# A minibinder against an HK97 gp10 family phage protein

Target sequence: MPRVTWNGEALAARILSSVVDGAEEWARADAMPLAVENCPIDQGALRGSQTVKREDNSVIMGFGGQAAPYALIVHEDQTVYHPVGKAKFLEDSFNEKLPDLPEKIVNRIKGSL

Starting binder sequence: EYVDEVLKAKNGWKLIRRYRKDDPSVVIEYIILNPPPFNADDDDDDDDEPSFWKEVRRKVKKLLA

Predicted starting complex, target first:
Amino acid sequence: MPRVTWNGEALAARILSSVVDGAEEWARADAMPLAVENCPIDQGALRGSQTVKREDNSVIMGFGGQAAPYALIVHEDQTVYHPVGKAKFLEDSFNEKLPDLPEKIVNRIKGSL
Amino acid sequence: EYVDEVLKAKNGWKLIRRYRKDDPSVVIEYIILNPPPFNADDDDDDDDEPSFWKEVRRKVKKLLA
């Protein structure tokens, strides 16, 4: 029975997939929870519109859609007072957690070896 | 069908407004994160890669060594 062999392209694709999985885990466990915490609560449906998903080799973190079509307006309008949360809740939270991303990815890959 | 409008482009990620063509009032805002390819060993003149992806690449290469 012939041994299964991997070419370099297939190995690189597997590594990339594991990296993306780790980034998705980081997004779900670290970045999005902070973004939800910073998301204004006076817009009740907005927090519930949170989404983290993988599309191909990308990780997507978002708010909005049919239930909260105003998400971008709330995100960008820095002139509005919020008793809880703030404008730029997604962008700022992403950037705050971004330094943790490398370790999270590596720890996931280690766990899968 | 959705249309994506890039609101900000940074090294390694973008902030995007996604809306429906047939109903532009339905809007999703999102950040998209794209890792670079990991099959290249040559790092010459790759100044566009953000430091966090460089750190990931370095650590992964160390694990695979």

The target, an HK97 gp10 family phage protein, offers an exposed strand edge flanked by helices. The 65-residue binder pairs its third strand with target V59, M61 and F63, and lays its helix along the target's L98 to K110 stretch. A binder loop covers target I15, L16, V19 and V20.

All structures and effects here come from a prediction model, and real binding may differ. Each variant is made from the template, the best design so far, and compared with it.

## E29N

For the E29N variant, predicted affinity holds steady. In the third strand, binder E29 hydrogen-bonds to target H75 and touches target F63, A71, L72 and L90. Asparagine keeps only the L72 contact and the backbone bond to F63, so glutamate's longer reach appears dispensable. The template stays.

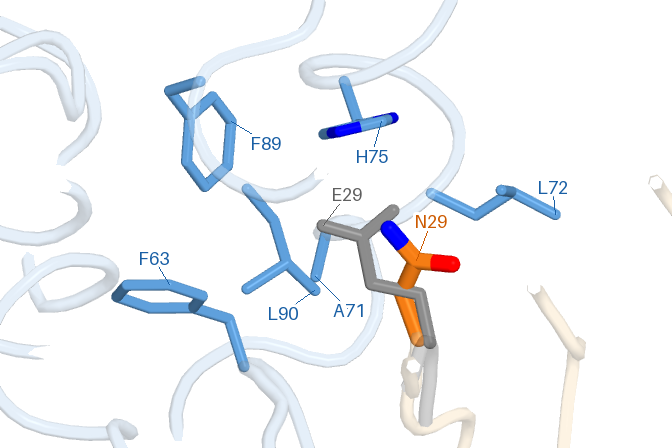
E29N near target F63, L72 and H75, with the old side chain gray, the new one orange and target residues blue. Dashes in these pictures mark polar contacts in a single prediction; the description keeps to bonds found in a majority of the models.

## R18Y

What R18Y does is reduce predicted binding. Binder R18, in the second strand, forms a salt bridge with target E55, despite the like charge of target K53 nearby. Tyrosine finds no lasting partner, and binder L7 and K8 also lose their packing. The missing charge pair is a plausible cause, and the swap is dropped.

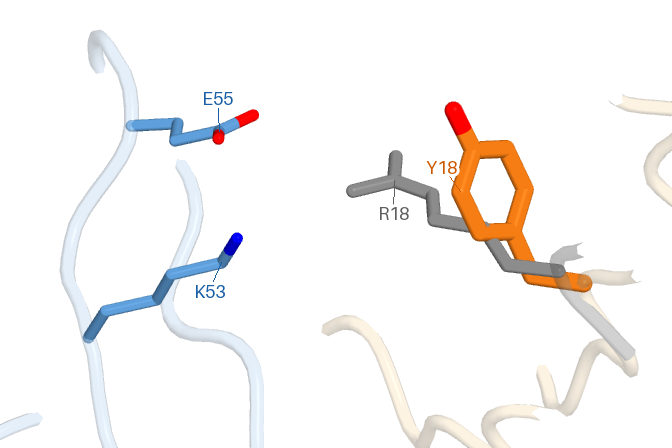
R18Y with target K53 and E55.

## E29A + N39L + V56T

With E29A + N39L + V56T, the binder is expected to bind much as the template does. Alanine, like asparagine, retains the backbone bond to target F63 and the contact with target L72. In the loop, L39 newly reaches target A12, while helix residue T56, similar in shape to valine, still rests on target P102 and I105. Small effects could cancel, and no swap is kept.

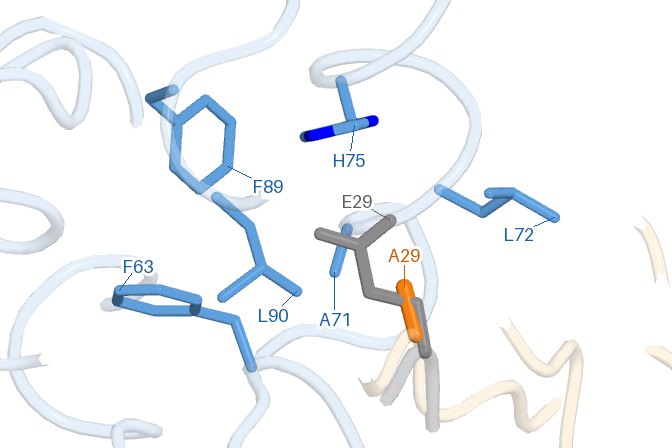
E29A with target F63, A71, L72 and H75.

## L63R

Predicted binding after L63R is essentially unchanged. Near the end of the binder helix, leucine lies against target I109 and K110. Arginine keeps only K110, which suggests that this position's contact with I109 contributes little. The template stays.

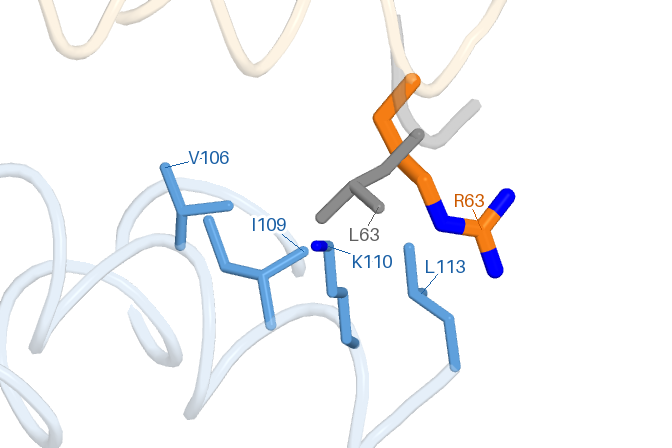
L63R with target V106, I109, K110 and L113.

## R18I + E29R + I32D

After R18I + E29R + I32D, the binder is predicted to hold the target more loosely than the template does. No reliable pose emerges. The swaps remove the partner of target E55, reverse the charge beside target H75, and put a carboxylate where isoleucine covered target I60. Any of these could hurt, and all are discarded.

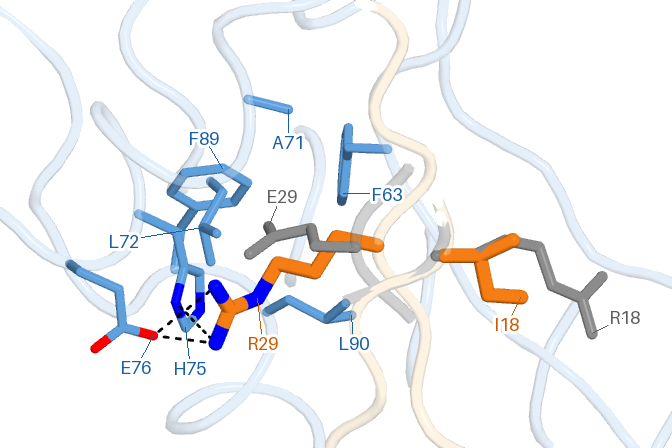
E29R and R18I, with target residues including F63, L72, H75 and E76.

## P35H

For the P35H variant, predicted affinity declines. Binder P35, in the loop after the third strand, sits on target L16, V19 and V20. Histidine makes no stable contact, probably because its larger, polar ring suits this aliphatic patch poorly. The template keeps proline.

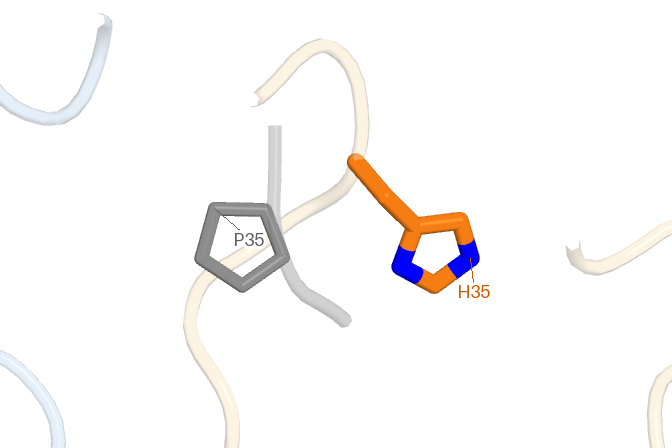
P35H, with the template laid onto the variant's pose.

## L7I + I31K + F38A

The expected effect of L7I + I31K + F38A is weaker binding, and the binder's placement becomes uncertain. In the template, first-strand L7 touches target L72, third-strand I31 rests on target L90 and F94, and loop residue F38 covers target I15. Burying a lysine or removing the phenyl ring could each be costly, but the effects cannot be separated. None is kept.

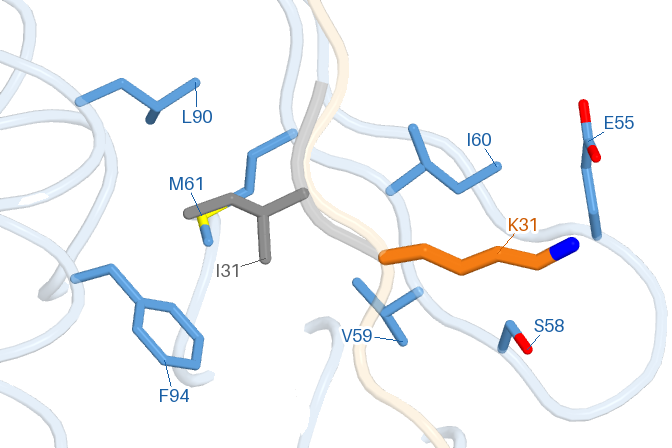
I31K with target residues including M61, L90 and F94.

## V27F + P36L + E55V

With V27F + P36L + E55V, the binder is predicted to bind more loosely. In the third strand, F27 keeps the backbone bond to target G65 but loses valine's contact with target L72. Loop position 36 still only grazes target L16, and helix position 55 still meets target P102. Binder N34 also loses its hydrogen bond to target S58. The added hydrophobicity seems to buy little, and the template stays.

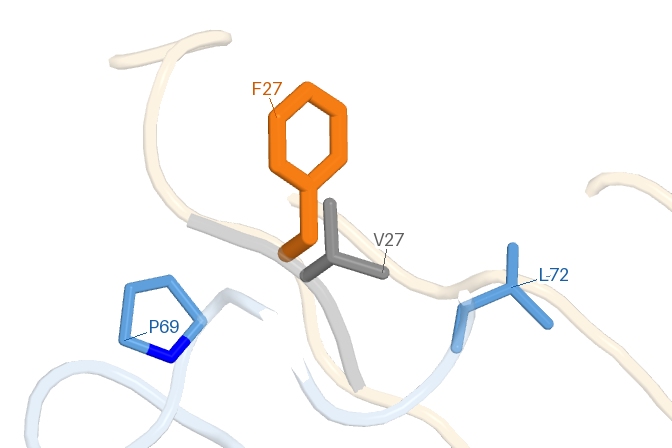
V27F with target P69 and L72.

## L63Y

Predicted binding after L63Y stays about level. Like arginine, tyrosine at this end of the binder helix touches target K110 and gives up target I109. The position appears tolerant of quite different side chains, and leucine remains.

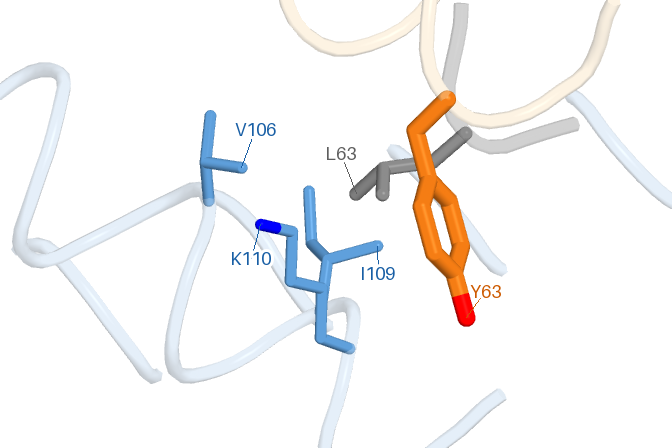
L63Y with target V106, I109 and K110.

## L7W + W13N + R17L + F52S

After L7W + W13N + R17L + F52S, the modelled hold on the target is far looser than the template's. No dependable pose remains. Binder W13 had covered target E91 and F94, and binder F52 had covered target L98, L101 and P102. Small polar replacements probably leave these surfaces bare, though the swaps at 7 and 17, both beside target L72, may contribute. All are dropped.

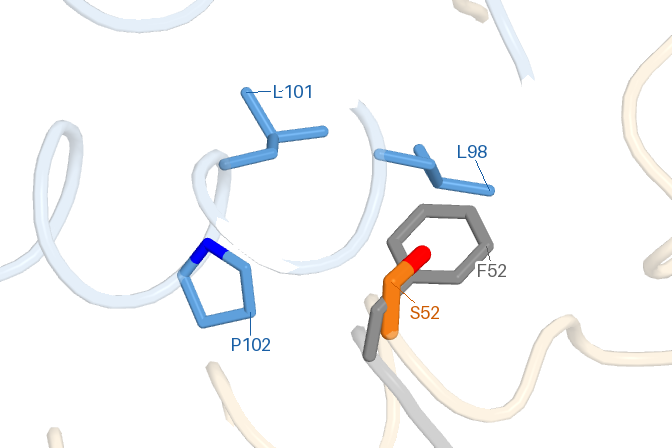
F52S with target L98, L101 and P102.

## F52W

For the F52W variant, predicted affinity is about the same. Tryptophan in the binder helix retains target L98, L101 and P102 and reaches target I105, but neighboring binder W53 loses I105. The larger ring seems only to redistribute the packing, and it is not adopted.

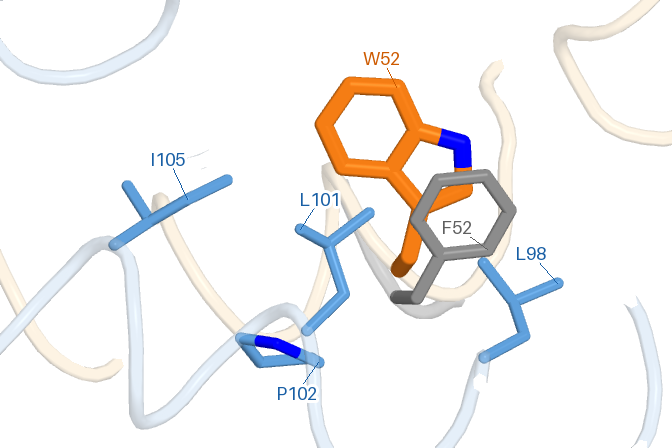
F52W with target L98, L101, P102 and I105.

## S25L + F38M + V56F + L64I

What S25L + F38M + V56F + L64I does is sharply reduce predicted binding. The model cannot place this binder with confidence. In the template, binder S25 and L64 only brush the target, whereas F38 covers target I15 and V56 fits against target P102 and I105. Phenylalanine may crowd a space that accepts valine or threonine, though losing the ring at 38 could also matter. The template stays.

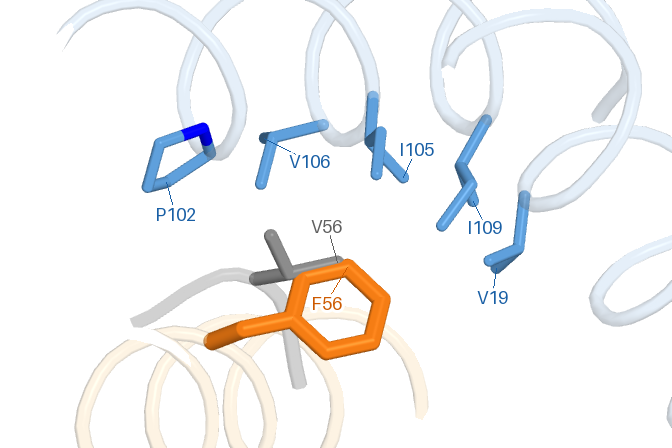
V56F with target V19, P102, I105, V106 and I109.

## L15R

With L15R, the binder is predicted to bind more tightly than the template. In the second strand, leucine hardly reaches target H75, E76 and E91. Arginine hydrogen-bonds to H75 and forms salt bridges with both glutamates, although binder K8 and W13 lose their packing against E91. A long, positive side chain evidently complements this acidic patch. The variant becomes the template.

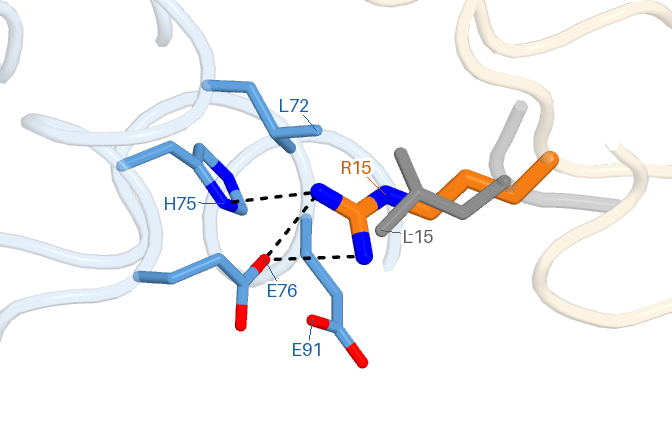
L15R with target L72, H75, E76 and E91.

## Y30L + N34P + P35I

Predicted binding after Y30L + N34P + P35I improves. In the third strand, L30 stays on target I60 but lacks tyrosine's hydrogen bond to target K53, and P34 gives up asparagine's bonds to target N57 and S58. I35 retains target L16, V19 and V20 and adds a backbone hydrogen bond to target N57.

Unlike proline, isoleucine has a backbone NH to donate, and unlike histidine, it is aliphatic like the patch beneath. That may extend the strand pairing while preserving the packing, but no swap is tested alone. All three enter the template.

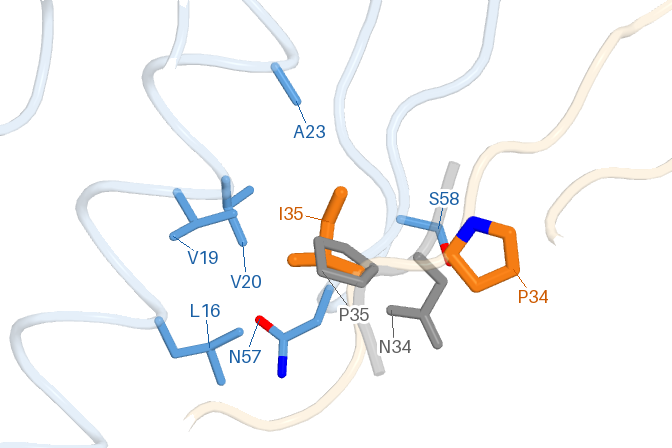
P35I and N34P with target L16, V19, V20, N57 and S58.

## K59R

After K59R, the binder is expected to hold the target about as tightly as the template does. This helix position stays on target V106. Arginine adds a salt bridge to target E103 but also approaches the positive target K110, so attraction and repulsion may cancel. Lysine remains.

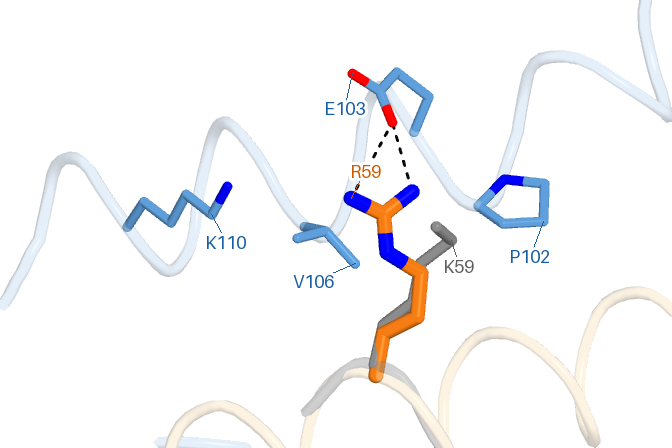
K59R with target P102, E103, V106 and K110.

## E29D + D41L + F52Y + V60K

For the E29D + D41L + F52Y + V60K variant, predicted affinity improves. The shorter D29 keeps its backbone bond to target F63 and no longer crowds the like charge of target E76. Y52 preserves the ring contacts with target L98, L101 and P102, and K60 lies against target I15, which valine only skims in the template. Loop position 41 has no lasting contact either way, though binder A40 now meets target A12.

Less repulsion and extra packing are both plausible causes, and no single swap can take the credit. All four are carried forward.

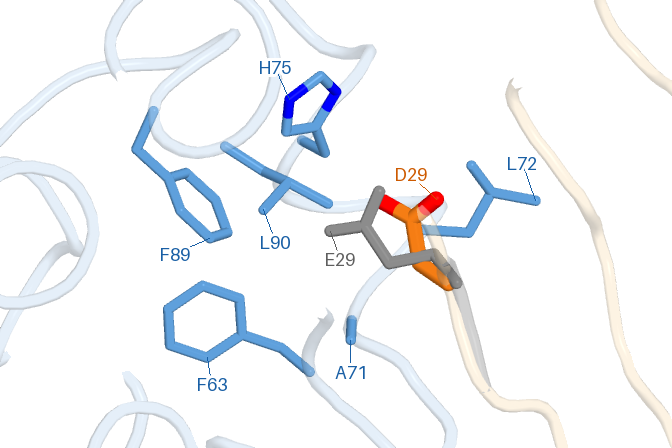
E29D with target F63, A71, L72 and H75.

## R15Y + V26I + D29S

The expected effect of R15Y + V26I + D29S is a large loss of binding. The pose is unresolved. Tyrosine cannot reproduce binder R15's salt bridges to target E76 and E91, and isoleucine adds bulk against target G65 and Q66. Serine is a less likely cause, since position 29 accepts other small residues. The lost bridges may not explain so large a drop, because the starting binder docks without them. The template stays.

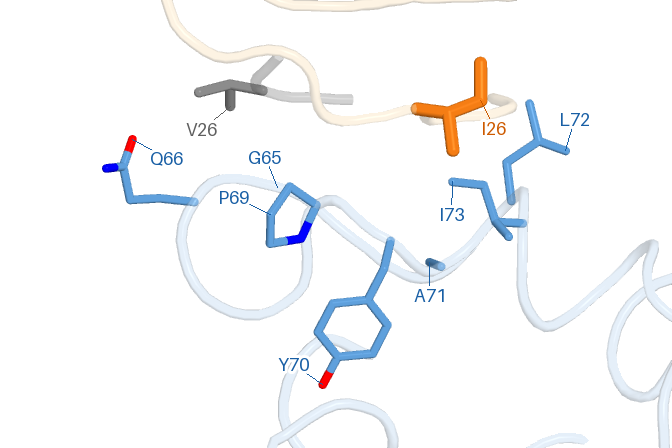
V26I near target G65, Q66 and P69, with the variant laid onto the template's pose.

## The resulting design

The best design carries L15R + E29D + Y30L + N34P + P35I + D41L + F52Y + V60K. It is predicted to bind far better than the starting binder, with a confidently modelled interface.

Final binder sequence: EYVDEVLKAKNGWKRIRRYRKDDPSVVIDLIILPIPPFNALDDDDDDDEPSYWKEVRRKKKKLLA

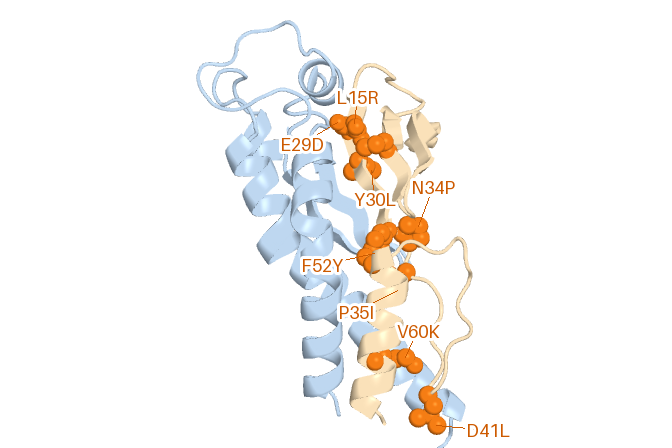
The final complex, with the target pale blue, the binder pale orange and side chains that differ from the start as orange spheres.

## What this target wants

The predictions favor a binder strand whose positions 27, 29, 31, 33 and 35 make backbone bonds to target G65, F63, M61, V59 and N57. Aliphatic side chains suit 30 to 33, covering target I60, L90 and F94, and also 35, over target V19 and V20. A short side chain suffices at 29.

Charge is favored where it has a partner. Arginine at binder 15, facing target E76 and E91, gives the clearest predicted gain from a single swap, and arginine at 18 is worth keeping opposite target E55.

On less direct evidence, the models favor aromatic rings at binder 13, over target F94, at 38, near target I15 and V19, and at 52, over target L98, L101 and P102. A compact residue suits 56, against target P102 and I105, while 63 is permissive.

The predictions argue against tyrosine at 18 and histidine at 35. From combined swaps alone, they also caution against charges at 31 or 32, bulk at 27 or 56, and replacing the interface rings with small side chains.